Recognition of a Paenibacillus DUF2577 protein by an antibody Fv

The surface that the antibody covered on the DUF2577 domain-containing protein of Paenibacillus comprised a short helical stretch bearing adjacent glutamates, several strands with hydrophobic side chains, and the neighbouring loops. Every structure and every effect on binding described here came from computation, and none was measured in the laboratory.

Target sequence: MIDVIKRVSIAAVDSTNPVTIAYGTVTSTSPFEVLVDQRFTLPEEVLVIPEYASKLNLVNGDKILMLRVQGGQNFVVLDRLVNP

Starting Fv: VH: EVQLVESGGGLVQPGGSLKLSCAASGFTFSDYYINWVRQAPGKGLEWVARISIKSRNYDTYYADSVKDRFTISRDDSKNTAYLQMNNLKTEDTAVYYCARVDHGLHLNFDYWGQGTLVTVSS VL: QTVVTQEPSLTVSPGGTVTLTCGSSTGAVADFHFPNWVQQKPGQAPRGLIGSTNKRVSGTPARFSGSLLGGKAALTLSGVQPEDEAEYYCLLYYGRDRVFGGGTKLTVL

The predicted pose of the binder on its target:
């Protein structure tokens, strides 16, 4: 009973796409685009770029750290990765 | 109530130019990406161009079929987007819609104008 | 050249259930294509129904639902009404590119 309740509860939470870390590779800076999962290019419309990140001078090929916001629709750009 | 109203359509000869306007009301225009989508008579929808917002430096992008001939722009103080169409061809004949897209939430083409007809004919 | 494919036409009885599909020439459709569904009734401007796979636009009736199904985006209408007779377009994002499908004409009879 308790194990079933825990599994159903975890599955319910996972179905909401809770916030996670995401990794990306910059593929364009104008418009800004990021490749994720080595398969999908995220459009600029889903990338949230805070002022400090806009000053990183990101270039094509840079590896970046992002947060995938709950629901999976938005990605907050956090920083360039130093250990890709 | 959210409204988008296109204007500036008409009859033009091949090689001519036309400028479309999309007047917006009922929402904070400066917060939304604006897209132009066209529909040739009896055909489906074709995406044409989009323009971003101030925080994204008003970056533009175009379908290959109109690249270098069409220019999308906006004036946030007038709540209006524009599509300058140059060197028009007969295949550009269509109803032109403007639509808004909510960046960062649903990426929805949620509200569309009623369209303005552009006819390119000798 | 990327092609987005929809059934040209489908028919459903009032009260029935129908699923429209949206496939990509590049492979399986995923959430990262941000599938959109747009309705256009005859003689009218299009209106958005669903974005980002399954997120209803404000005012979209609950009988419309979006999903990923069998490597395609899907729009399911449950309890179809006569006023749902329309053409339905899907749109997929490929980074900066946006590609509409050819549209599905839904007939309710």

Residues are numbered sequentially along each chain, not by an antibody convention. Those marked heavy or light belong to the antibody, and all others to the target. Each mutant was made from the current lead, initially the starting Fv, and compared with it.

Mutant 1. Light F34W enlarged a CDR-L1 ring that rested against target Leu42, Pro43 and Val46. Predicted binding was essentially unchanged, and the change was not kept. Tryptophan preserved those contacts and added packing and a hydrogen bond to Gln73, but light Tyr93 lost touch with Pro43. The gain and the loss may have cancelled.

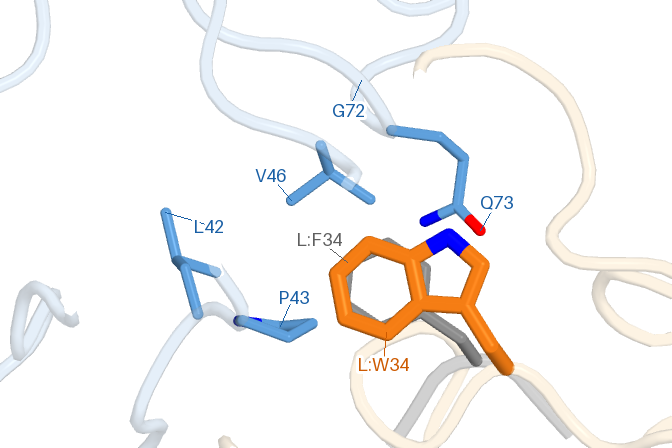
Light F34W is shown with the old side chain in gray, the new one in orange, and target Leu42, Pro43, Val46, Gly72 and Gln73 in blue. Throughout, dashed lines are the polar contacts of just the one model drawn; a bond that most other predictions lack is treated as absent in the text.

Mutant 2. Light K55N replaced a CDR-L2 lysine lying against target Gln73 with a shorter, neutral amide. The change was predicted to be tolerated, and the lead stayed as it was. Asparagine only grazed Gln73, which suggested that the lysine's contact had been worth little.

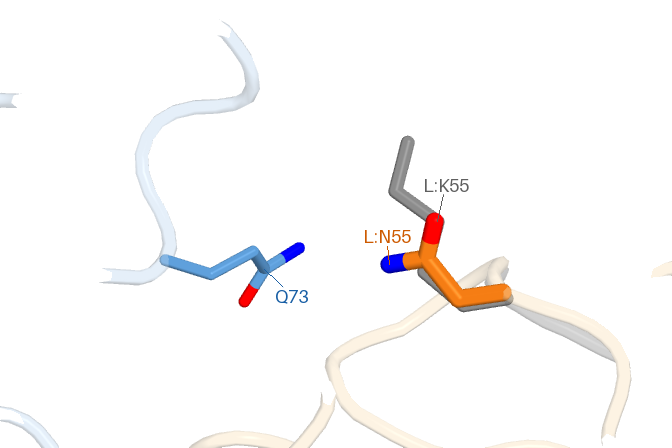
Light K55N is shown beside target Gln73.

Mutant 3. Light R96Q removed the charge from a CDR-L3 arginine that hydrogen-bonded to target Ser28, packed against Pro31 and Glu33, and held Glu33 through both a salt bridge and a backbone hydrogen bond. Predicted binding remained about the same, so arginine was retained. Glutamine kept the packing and exchanged those polar contacts for a hydrogen bond to the backbone of target Phe32. Elsewhere, heavy Asp59 met Pro31, and heavy Tyr33 lost its bond to Glu44. The salt bridge to Glu33 thus appeared replaceable.

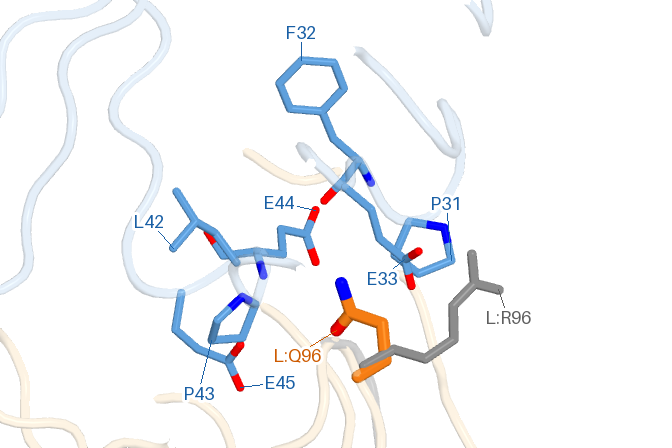
Light R96Q is shown among target residues including Pro31, Phe32, Glu33 and Glu44.

Mutant 4. Light K55S put a small hydroxyl side chain in place of the lysine that leaned on target Gln73. It was expected neither to help nor to hurt and was set aside. Like asparagine, serine scarcely reached Gln73, so neither length nor positive charge seemed necessary here.

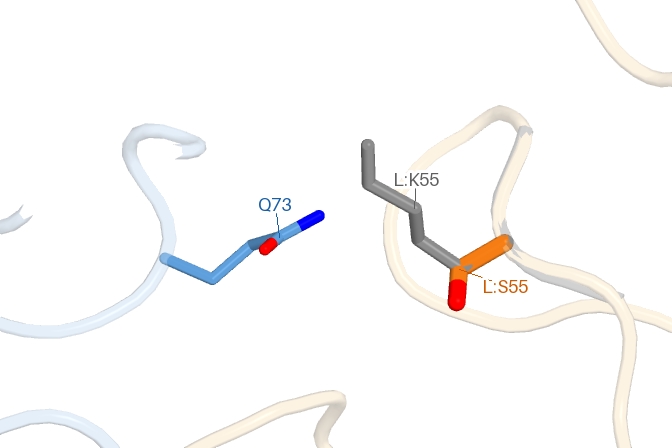
Light K55S is shown next to target Gln73.

Mutant 5. Heavy L105G deleted a CDR-H3 side chain that only brushed target Gln73 and Asn74. Predicted binding was improved, and this mutant became the current lead. Glycine was just as marginal to those residues, so direct contacts did not explain the gain. Its conformational freedom may have let the loop settle more comfortably.

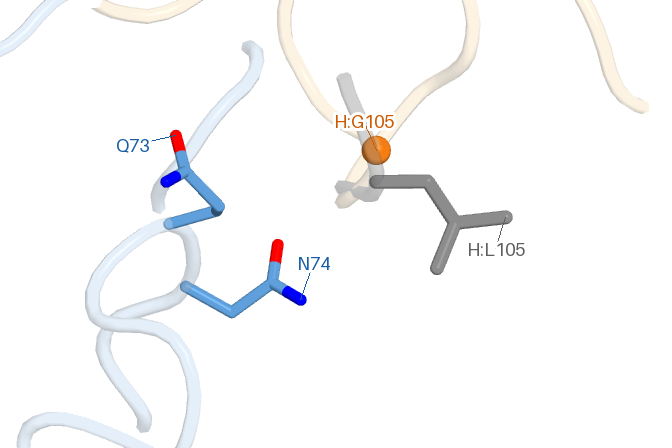
Heavy L105G is shown with target Gln73 and Asn74.

Mutant 6. Light R98H substituted histidine for the CDR-L3 arginine that formed a salt bridge with target Glu45. The change was predicted to be severely damaging and was rejected. No reliable bound arrangement emerged, so new contacts could not be assigned. Histidine is shorter and mostly uncharged at neutral pH, and it probably could not replace arginine as a partner for the carboxylate.

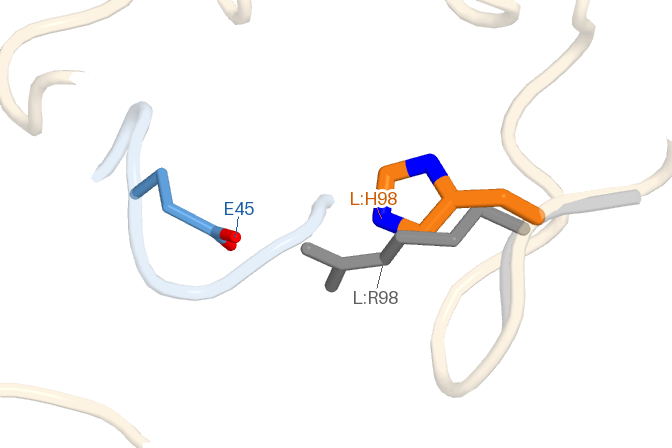
Light R98H is shown with target Glu45.

Mutant 7. Light G95M added a long side chain to a CDR-L3 glycine whose backbone was hydrogen-bonded to that of target Thr41. The mutant was predicted to bind more weakly, and glycine stayed. Methionine lost that bond and hardly met Thr41, while neighbouring light Arg96 lost its packing against Pro31 and its backbone bond to Glu33. The added bulk probably kept the loop from lying close to the target strand.

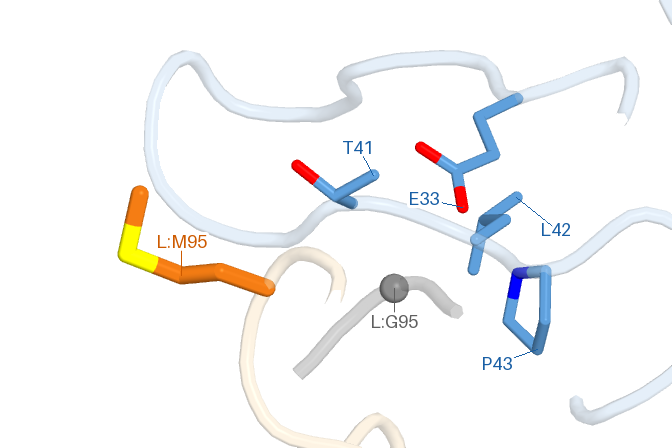
Light G95M is shown with target Glu33, Thr41, Leu42 and Pro43.

Mutant 8. Heavy R56Q neutralized a CDR-H2 arginine that, in the current lead, lay against target Glu44 and formed a salt bridge with it. Predicted binding was about unchanged, and the change was not adopted. Glutamine still packed against Glu44, and the backbone of heavy Gly105 gained a hydrogen bond to Asn74. Either the salt bridge contributed little, it seemed, or the new bond compensated.

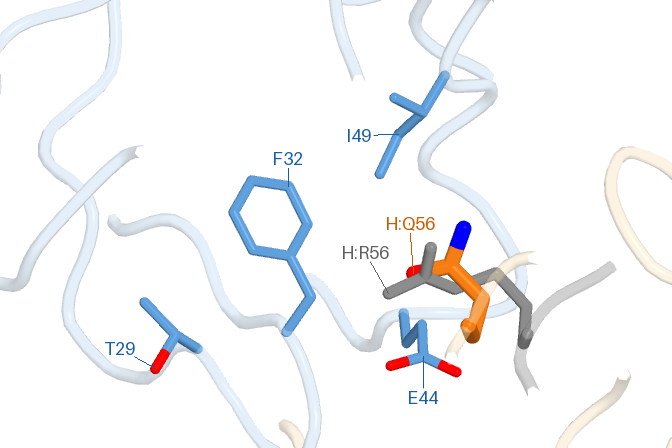
Heavy R56Q is shown with target Thr29, Phe32, Glu44 and Ile49.

Mutant 9. Heavy L107Y introduced a phenol ring where a CDR-H3 leucine nestled against target Glu45 and Val46. Predicted binding was greatly reduced, and leucine was kept. The mutant could not be placed on the target with confidence. A plausible reason was that the space beside the helix accommodated a branched aliphatic group but not a longer, rigid ring.

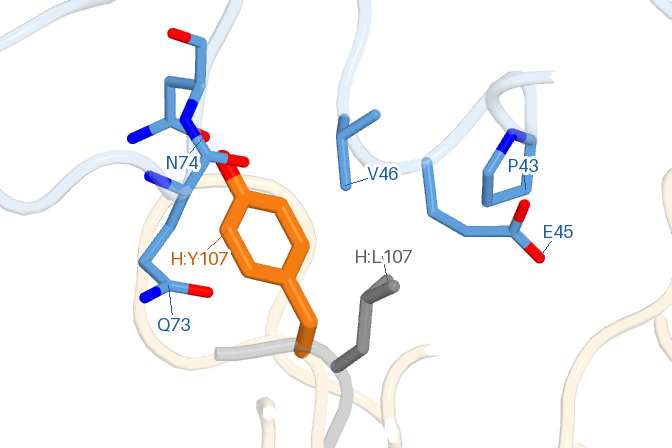
Heavy L107Y is overlaid on the current lead's pose, with target Pro43, Glu45, Val46, Gln73 and Asn74.

Mutant 10. Heavy D102L exchanged a CDR-H3 aspartate at the fringe of target Glu45 for a nonpolar residue. The change was predicted to be advantageous and was carried forward. Leucine likewise made almost no contact, although the backbone of heavy Gly105 acquired a hydrogen bond to Asn74. Removing a negative charge near the acidic helix may have eased repulsion, or the loop may have shifted favorably.

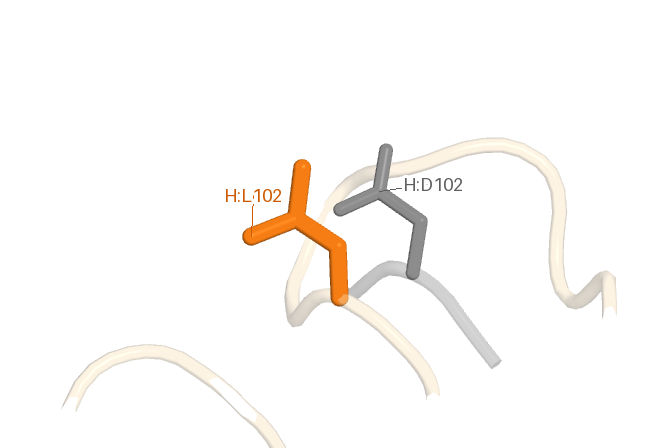
Heavy D102L is shown with no target residue close enough to be drawn.

Mutant 11. Heavy Y33R placed a positive charge in CDR-H1, where tyrosine hydrogen-bonded to target Glu44 and lay across Glu44 and Glu45. This mutant was predicted to bind far more weakly and was discarded. Arginine did form salt bridges with both glutamates, and heavy Ser52 gained a bond to Glu44. However, heavy His103 lost its packing against Glu45 and its bond to the Leu47 backbone, and heavy Arg50 parted from Pro31. Another arginine may have crowded a site already well supplied with them.

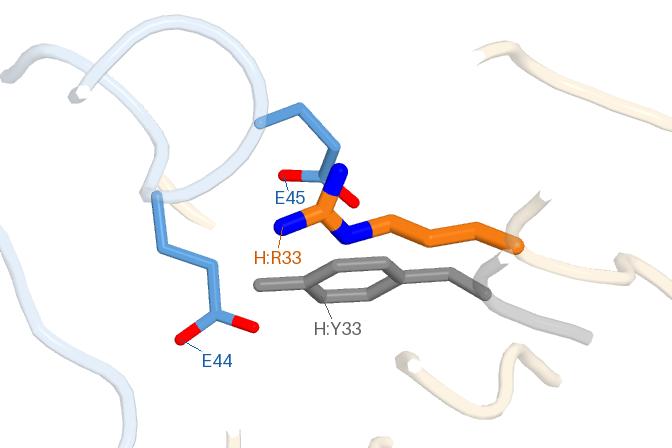
Heavy Y33R is shown beside target Glu44 and Glu45.

Mutant 12. Light F32L trimmed a CDR-L1 phenylalanine that contacted target Val36, Phe40, Leu42, Arg68 and Phe75. The mutant was predicted to bind more tightly and became the current lead. Leucine kept Phe40, Leu42 and Phe75, gave up Val36 and Arg68, and reached Gln73. Light Asp31 gained packing and a backbone hydrogen bond to Gln73, while heavy Arg50 lost contact with Pro31 and heavy Gly104 lost its bond to Asn74. The smaller hydrophobe may have let CDR-L1 draw closer to Gln73.

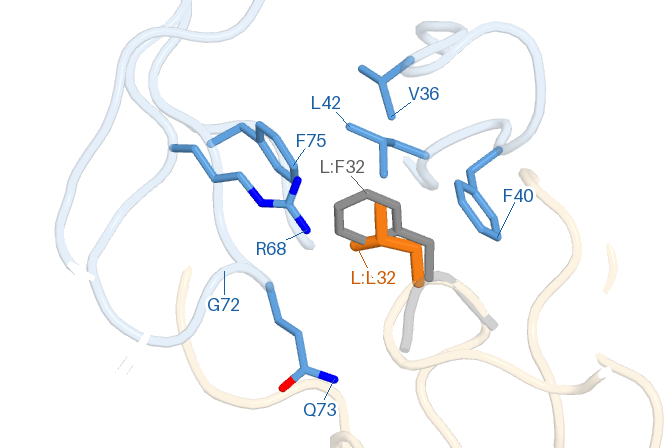
Light F32L is shown among target residues including Val36, Phe40, Leu42, Arg68, Gln73 and Phe75.

Mutant 13. Light F34Q put a polar amide in place of the ring that now touched target Leu42, Pro43, Val46 and Gln73. The change was expected to hurt binding and was dropped. Glutamine lay against Gln73 and bonded to its backbone, but abandoned the nonpolar residues. Light Leu32 reached Arg68, whereas light Asp31 lost its bond to Gln73 and heavy Asp59 left Pro31. Since tryptophan had been tolerated, covering the hydrophobic patch seemed to be what mattered.

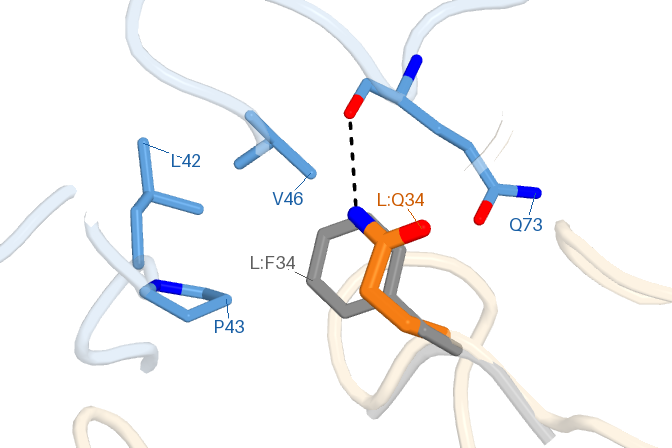
Light F34Q is shown with target Leu42, Pro43, Val46 and Gln73.

Mutant 14. Heavy G104N gave a side chain to a CDR-H3 glycine that shared a main-chain hydrogen bond with target Glu45. It was predicted to be tolerated but did not displace the lead. Asparagine preserved the bond and touched Val48, while heavy Val101 lost contact with Glu45. This backbone pairing apparently left room for a modest side chain.

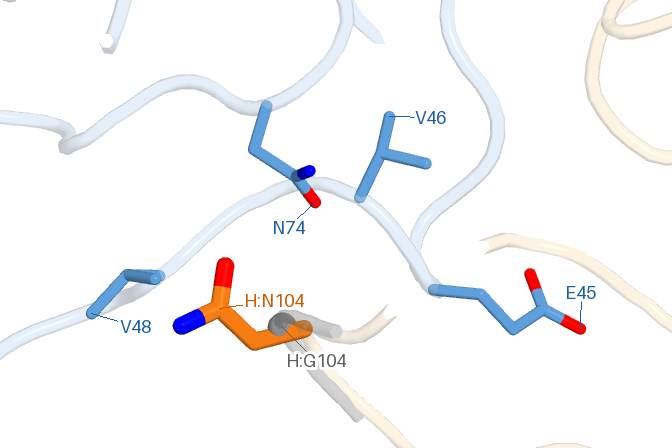
Heavy G104N is shown with target Glu45, Val46, Val48 and Asn74.

Mutant 15. Heavy R56K swapped one cation for another where arginine formed a salt bridge with target Glu44 and by now packed against both Glu44 and Ile49. Predicted binding was reduced, and arginine remained. Lysine touched Glu44 and bonded to the Leu47 backbone, but lost the salt bridge and Ile49. Contacts also shifted elsewhere: heavy Gly104 regained its bond to Asn74, for example, while heavy His103 lost its bond to the Glu44 backbone and light Asp31 its bond to Gln73. Because neutral glutamine had been tolerated in an earlier lead, this wider rearrangement was a likelier cause than the missing salt bridge alone.

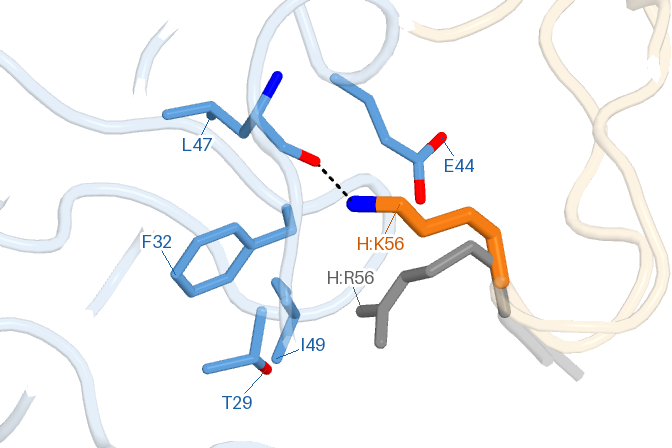
Heavy R56K is shown with target Thr29, Phe32, Glu44, Leu47 and Ile49.

Mutant 16. Heavy H103Q replaced a CDR-H3 histidine that hydrogen-bonded to the backbones of target Glu44 and Leu47 and rested on Glu45. Predicted binding was practically unchanged, and the lead stood. Glutamine reproduced the hydrogen bonds without the packing, suggesting that a suitably placed polar group mattered more than the ring.

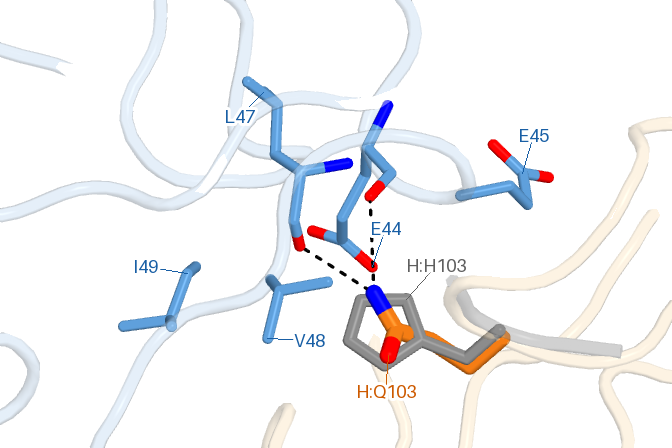
Heavy H103Q is shown with target Glu44, Glu45, Leu47, Val48 and Ile49.

Mutant 17. Heavy Y33H set a smaller ring in place of the tyrosine that packed against target Glu44 and Glu45 and hydrogen-bonded to Glu44. The change was predicted to be tolerated and was not taken up. Histidine kept only the packing against Glu45, and heavy His103 lost its bond to the Glu44 backbone. Taken with the arginine mutant, this implied that a largely neutral ring suited the position and that the hydroxyl was dispensable.

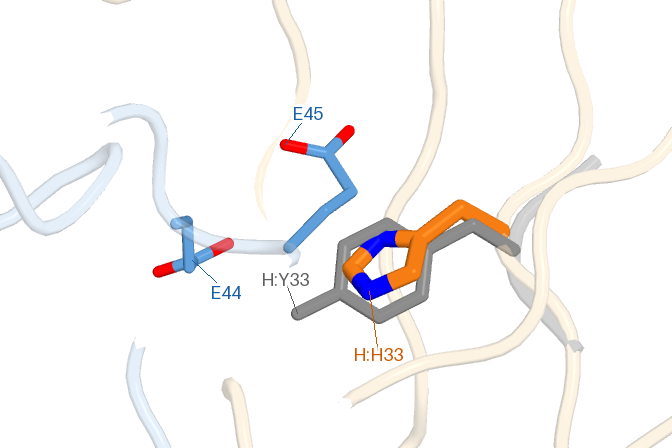
Heavy Y33H is shown next to target Glu44 and Glu45.

The best design overall was mutant 12, which combined heavy D102L/L105G with light F32L. It was predicted to bind far more tightly than the starting Fv, and its interface was modelled with confidence.

Final Fv: VH: EVQLVESGGGLVQPGGSLKLSCAASGFTFSDYYINWVRQAPGKGLEWVARISIKSRNYDTYYADSVKDRFTISRDDSKNTAYLQMNNLKTEDTAVYYCARVLHGGHLNFDYWGQGTLVTVSS VL: QTVVTQEPSLTVSPGGTVTLTCGSSTGAVADLHFPNWVQQKPGQAPRGLIGSTNKRVSGTPARFSGSLLGGKAALTLSGVQPEDEAEYYCLLYYGRDRVFGGGTKLTVL

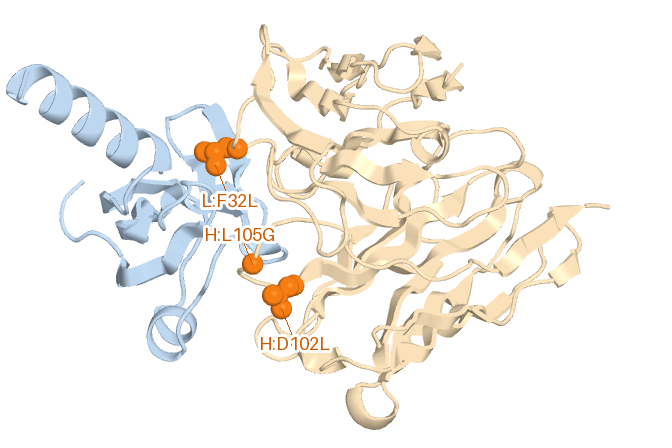
The whole final complex is shown with the target in pale blue, the antibody in pale orange, and the side chains that differ from the start as orange spheres.

The predictions favored a binder that met the target's acidic helix with well-placed charge and a close fit. Light Arg98 paired with Glu45, heavy Leu107 fitted against Glu45 and Val46, and a ring at heavy position 33, tyrosine or histidine, lay on Glu45. Heavy Arg50 bridged Glu44 and Glu45 but was never varied. At the hydrophobic patch around Phe40, Leu42, Pro43 and Phe75, the preference was for an aromatic residue at light position 34 and for leucine over phenylalanine at light position 32.

In the surrounding loops, the predictions favored glycine at light position 95, where the backbone paired with target Thr41, glycine over leucine at heavy position 105, and leucine over aspartate at heavy position 102. Those heavy-chain positions mattered despite making little side-chain contact. There was more latitude at light positions 55 and 96 and heavy positions 103 and 104, which accepted other polar residues, and heavy position 56 accepted arginine or glutamine, though not lysine.

The changes most strongly disfavored by the predictions were histidine for light Arg98, tyrosine for heavy Leu107 and arginine for heavy Tyr33, followed by bulk at light Gly95, a polar amide at light Phe34 and lysine at heavy Arg56. Even on this acidic surface, additional salt bridges did not ensure tighter predicted binding.